Side-chain replacements in a nanobody against a superoxide dismutase family protein

Target, a superoxide dismutase family protein: MLSSGCISGCTTLFKPYEKRARAVLLPTAGNTARGTVAFVERADGMQVSYSIQGLAANRLYGFQIHEYGNCSVRDARSAGDVFALVKRLGKSTTDDPEGRMPDIRADANGVATGFIVVSDLALDGIRSVENRSIVILRLNNEASTVARRSAPRLACGVIRPQ

Starting nanobody, numbered sequentially like the target: QVQLVETGGGLVQAGGSLRLSCAASGSTFSSYLMGWFRQAPGKEREFVATISRSGSNTYYADSVKGRFTISRDNGKNMVYLQMHSLKPEDTAIYYCAASKVIFSGSTSGIQYWGQGTQVTVSS

Folding the sequences together gives this model.
Amino acid sequence: MLSSGCISGCTTLFKPYEKRARAVLLPTAGNTARGTVAFVERADGMQVSYSIQGLAANRLYGFQIHEYGNCSVRDARSAGDVFALVKRLGKSTTDDPEGRMPDIRADANGVATGFIVVSDLALDGIRSVENRSIVILRLNNEASTVARRSAPRLACGVIRPQ
Amino acid sequence: QVQLVETGGGLVQAGGSLRLSCAASGSTFSSYLMGWFRQAPGKEREFVATISRSGSNTYYADSVKGRFTISRDNGKNMVYLQMHSLKPEDTAIYYCAASKVIFSGSTSGIQYWGQGTQVTVSS
């Protein structure tokens, strides 16, 4: 926050823009994956930090933001499809939707930790992921969005503002 | 298309400093996250640092935090990695990267890579 009336030679400390959200991921029926995903948006980017356990060791898992903030159905189908911006923004929808993030790898203890920096998603406006969901996918050598739509969903959590 | 060329690598004694530069050519440089990755012999390429499009936000691997500083100059299409307090463990080929998404856990999703520049830290 800048002090009013100061244009030159004035020093005012202010807090940089920052918005936060968090998802608590719980396992779907018959599964064990669980954890947290934290979102920190700043002026021109967002950090997505994850800590997920209960995965099979040394394997890759899908890591996606889904369109609906609803994990109530036992297999997480209530979360809908992966979040994607519509074509009206001039971007192709046949490539990777914005909600599809890099796959995560579980270590020898079945734990995946790390962070992702994104420039195309936010916690406000048309690109907002707030009140949507995070879903962990079991992968089967499939890369296409269509194939991932039917992949088993191992964990789900709603992205809540903090 | 973005083309990336790294310079500034070399041999340096432990505790020393080195500055890497990455020149970018092609359209829309300012629309990408820029980053540095490194690959030591026999190891996977690993995340070092990334910087937001405007340069206002920086992110670092724990192993380099406090010692390395990433910066960018969008007017000159340059990205820099200032390295201080270098250790033999920092010996690697350093790669400049550009992407819409940068992932600390892997090279997945990186759209453009440079050819790399060798940094060797002697003990």

All structures and binding outcomes here are computational estimates, and none has been measured.

Problem. In the nanobody, L33 of CDR1 rests on target V117, V118 and S119, while F103 of CDR3 lies against target Y50, P102, D103, I104 and I116. What does L33W+F103I do?

Solution. The pair is predicted to impair binding severely, and the starting design remains the parent. No reliable bound arrangement emerges. Tryptophan may be too bulky, but neither replacement can be blamed alone.

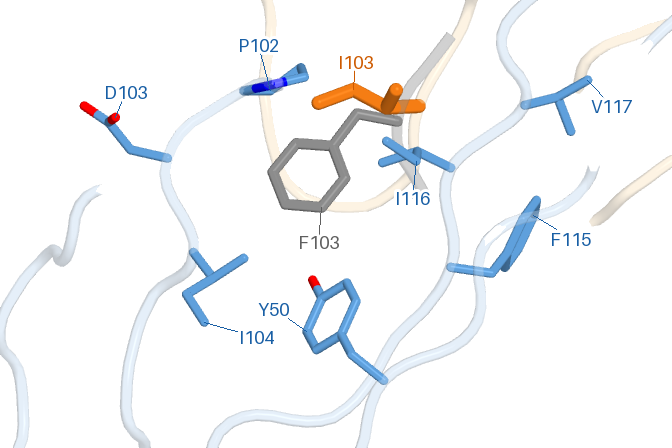
F103I near target Y50, P102 and I116, with the old side chain gray, the new one orange and target residues blue. In every panel, a dashed line is a polar contact in that particular model; some don't hold up in repeat predictions, and the text doesn't count them.

Problem. V101 in CDR3 touches target P102 and V118. How does the slightly larger side chain of V101I fare?

Solution. Predicted affinity rises, and this becomes the parent. Isoleucine keeps both contacts and also reaches target M101 and I116, probably filling this hydrophobic patch more completely.

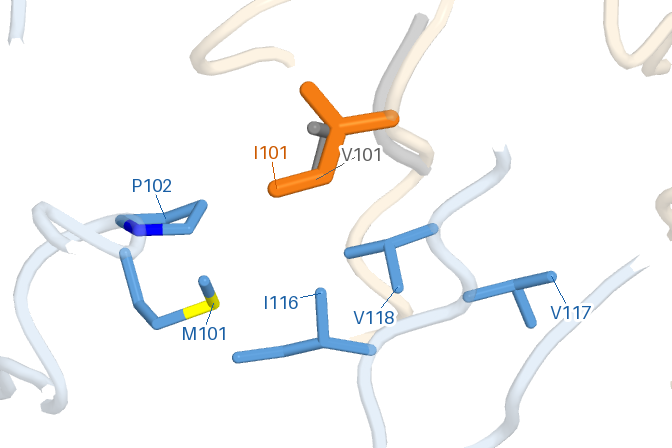
V101I among target M101, P102, I116 and V118.

Problem. S104 in CDR3 lies against target F115 and hydrogen-bonds to its backbone through both main chain and side chain. What follows from S104R?

Solution. The variant scores far below the parent and is dropped. Its placement on the target is uncertain. A long arginine plausibly cannot fit where serine's hydroxyl meets the target strand.

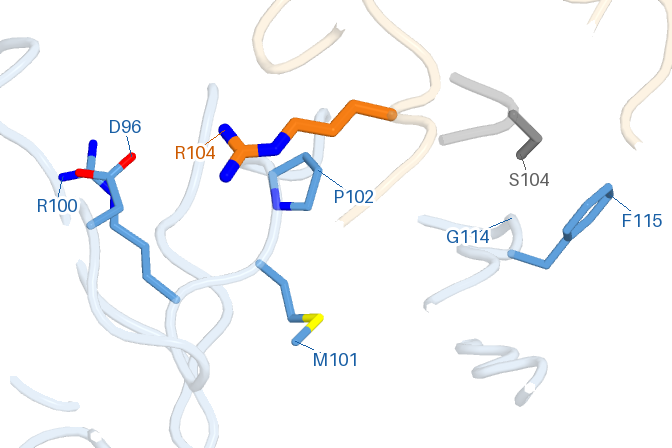
S104R laid onto the parent's pose, near target R100, G114 and F115.

Problem. S108 in CDR3 only grazes target P102. What happens with the negative charge of S108E?

Solution. The replacement is predicted to stabilize the complex and is carried forward. Glutamate forms a salt bridge with target R100, rests on P102 and hydrogen-bonds to the backbone of D103. These gains apparently outweigh the nearby negative charge of D103 and a lost backbone hydrogen bond from binder R53 to target D44.

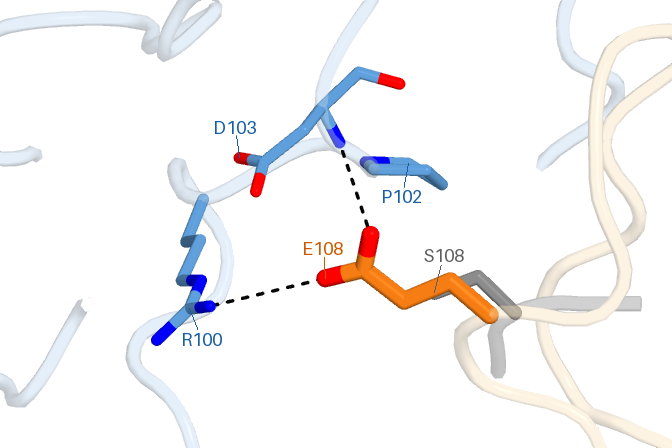
S108E beside target R100, P102 and D103.

Problem. S106 of the same loop also just brushes target P102. What does S106R bring?

Solution. The modelled interaction gets much weaker, so the parent stays. The arginine lies against target R105, and repulsion between them is a likely cause. The nanobody shifts, gaining backbone hydrogen bonds to target D44 and S119, but its L33 loses touch with target V118 and S119.

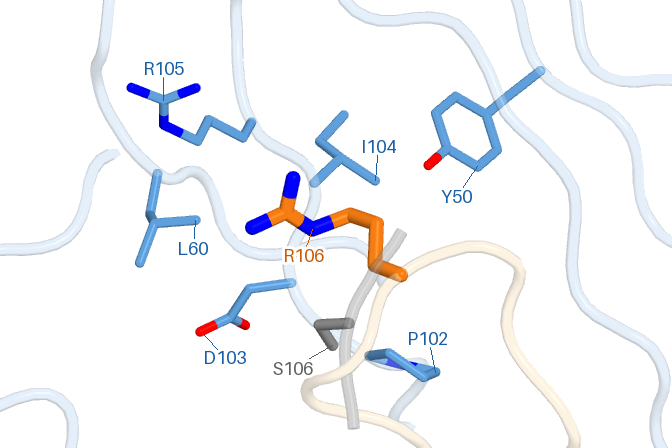
S106R near target P102 and R105.

Problem. Binder E108 pairs with target R100 but also sits close to the acidic D103. How does reversing the charge with E108R turn out?

Solution. Predicted affinity falls sharply, and glutamate is retained. The salt bridge and the contacts with target P102 and D103 disappear, leaving arginine facing R100. That positive neighbor seems to decide which charge suits the position.

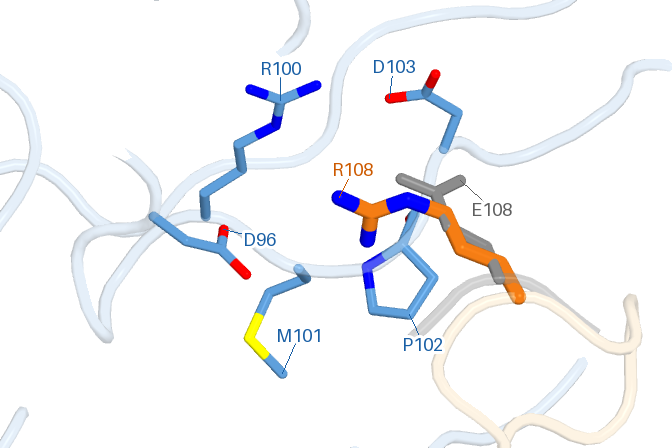
E108R near target R100, P102 and D103.

Problem. Binder I101 contacts target M101, P102, I116 and V118. With E108 now present, what is the effect of I101V?

Solution. Valine scores below the parent, which keeps isoleucine. The contacts with target M101 and I116 vanish, mirroring the earlier step and supporting the idea that the extra carbon provides useful reach.

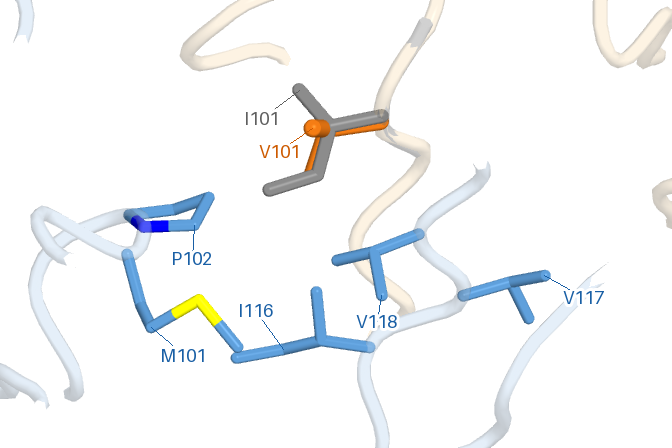
I101V among target M101, P102, I116 and V118.

Problem. Y59 in CDR2 spans target Q47, F115 and V117. Where does Y59I leave the design?

Solution. It is predicted to destabilize the complex greatly and is set aside. Isoleucine still touches target Q47 and F115 but misses V117. Binder N57 also loses its hydrogen bond to target D44, though binder R53 gains one to that residue's backbone. The broad ring probably covers these strands better than a short, branched side chain.

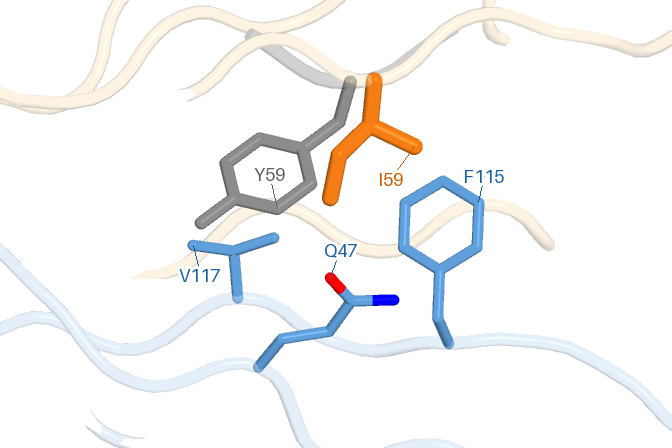
Y59I beside target Q47, F115 and V117.

Problem. Binder F103 still sits against target Y50, P102, D103, I104 and I116. What comes of F103R?

Solution. The modelled interaction weakens, and the parent is unchanged. Arginine keeps target P102 and I116 and hydrogen-bonds to the backbone of D103, but gives up Y50 and I104. Binder I101 also loses target I116. A long, charged side chain may sit poorly on this largely nonpolar surface.

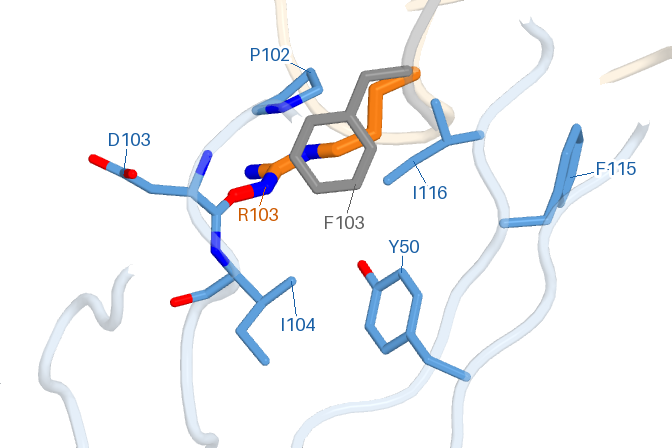
F103R near target Y50, P102, D103, I104 and I116.

Problem. G105 in CDR3 makes no lasting contact with the target. What does G105K do?

Solution. Lysine is predicted to improve binding and joins the parent. It settles against target G114, while binder F103 lets go of target D103 and I104. No salt bridge appears, so the benefit may come from the added contact or from a less flexible loop.

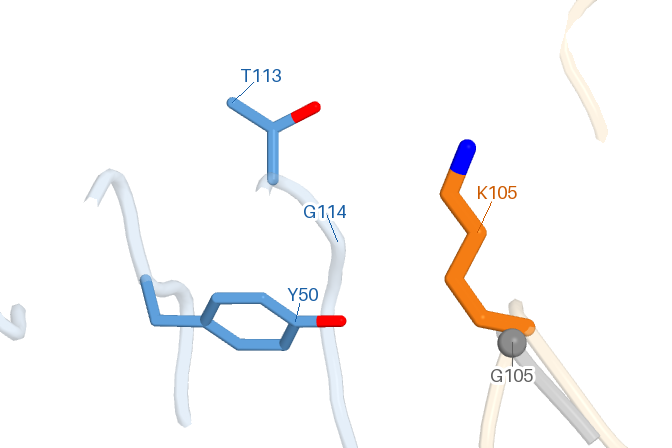
G105K near target Y50, T113 and G114.

Problem. Binder L33 covers target V117, V118 and S119. How does L33V compare?

Solution. Predicted affinity drops steeply, so leucine stays. Valine touches only target V117 and seems too short to span the patch. Leucine may be close to the size this site favors, although the evidence against tryptophan is confounded by its accompanying replacement.

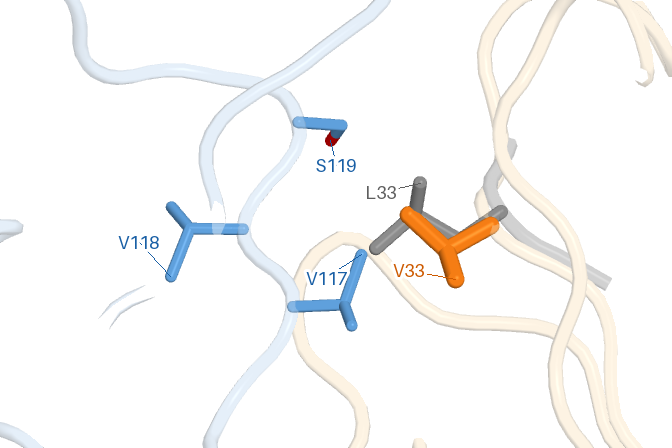
L33V beside target V117, V118 and S119.

Problem. S54 in CDR2 rests on target D44 and hydrogen-bonds to it through backbone and side chain, while binder S104 bonds to the backbone of target F115. What results from S54N+S104T?

Solution. The pair scores below the parent and is not kept. Threonine preserves serine's contacts, but asparagine lacks the side-chain bond to target D44. Binder N57 loses its bond to D44 too, and framework F47 parts from target F115, although binder R53 gains a salt bridge and a backbone bond to D44. A disturbed network around the aspartate could be responsible, but the two replacements cannot be separated.

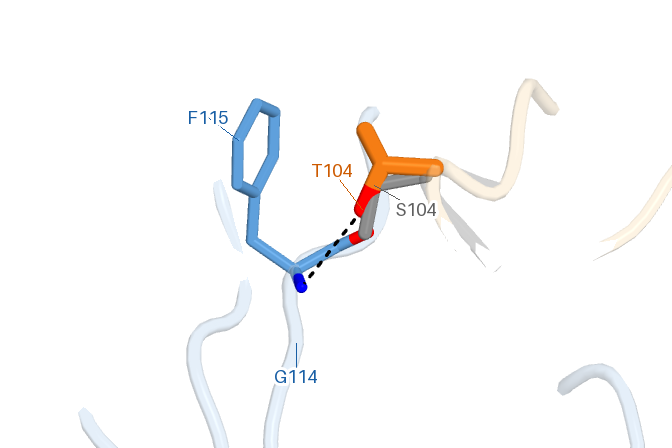
S104T beside target G114 and F115.

Problem. Binder K105 lies against target G114. What happens when K105Q removes its charge?

Solution. Predicted affinity is essentially unchanged, and the parent keeps lysine. Glutamine makes the same contact, suggesting that having a side chain here matters more than having a positive charge.

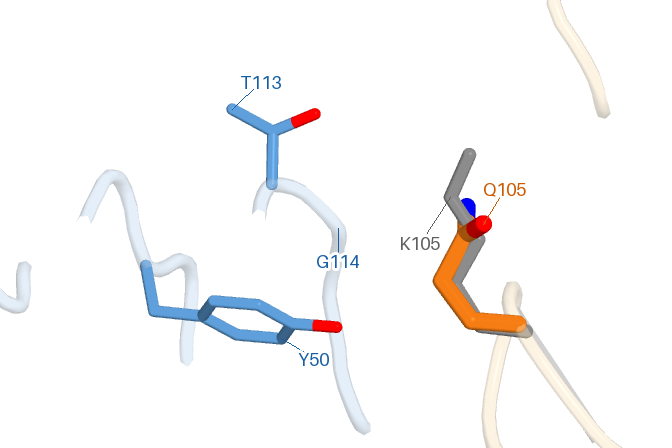
K105Q near target Y50, T113 and G114.

Problem. R53 in CDR2 touches target D44 and S119 and hydrogen-bonds to the latter's backbone. Binder F103 now contacts target Y50, P102 and I116. What does R53K+F103S do?

Solution. The modelled interaction gets stronger, and both replacements enter the parent. Lysine touches target S119 and bonds through its backbone to D44, while serine retains only P102. Binder S56 gains a hydrogen bond to target D44 and binder K105 reaches target T113, though binder S54 sits less snugly against D44. The contacts do not clearly explain the gain, and neither replacement can take sole credit. The ring at 103 is apparently dispensable in this setting.

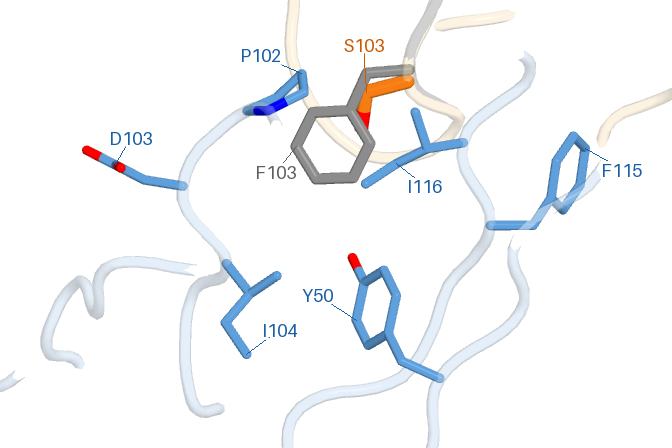
F103S near target Y50, P102 and I116.

Problem. Binder I101 still meets target M101, P102, I116 and V118. Does moving its branch point with I101L matter?

Solution. Leucine scores about level with the parent, so isoleucine remains. It touches the same residues. Taken with the valine results, this suggests that hydrophobic reach matters more than exact branching.

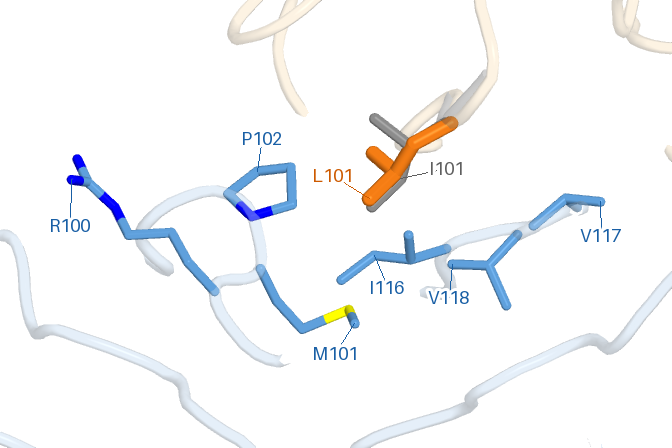
I101L among target M101, P102, I116 and V118.

The best design carries R53K+V101I+F103S+G105K+S108E. Its interface is modelled with confidence, and its predicted affinity is far above that of the start.

Final nanobody: QVQLVETGGGLVQAGGSLRLSCAASGSTFSSYLMGWFRQAPGKEREFVATISKSGSNTYYADSVKGRFTISRDNGKNMVYLQMHSLKPEDTAIYYCAASKIISSKSTEGIQYWGQGTQVTVSS

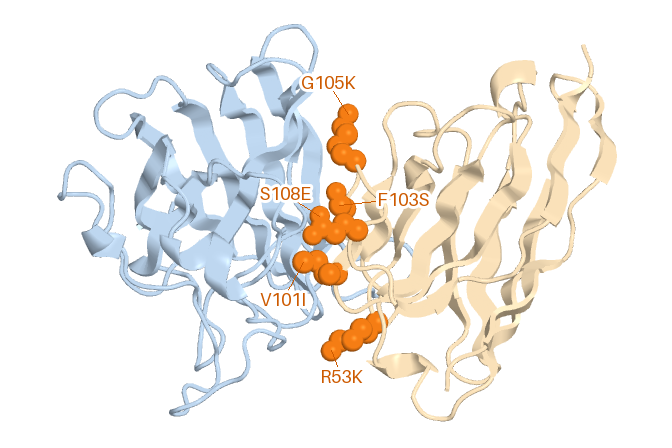
The whole final complex, with the target pale blue, the nanobody pale orange and side chains that differ from the start as orange spheres.

What does this target want from a binder? The predictions favor a CDR3 running along target residues 115 to 119, with binder K100, I102 and S104 pairing backbone to backbone with target S119, V117 and F115. Around this, they favor nonpolar cover from binder leucine at 33, tyrosine at 59 and isoleucine or leucine at 101, with F47 and T50 also in contact. Target D44 is met by hydrogen bonds from binder S52, S54, S56, N57 and the backbone of K53.

They also favor glutamate at binder 108 opposite target R100, a small hydroxyl side chain at 104, and lysine or glutamine over glycine at 105. Serine at 103 is supported only together with lysine at 53. They disfavor shorter side chains at 33, 59 and 101, arginine at 103 or 104, and arginine at 106 or 108, where it faces the target's own arginines.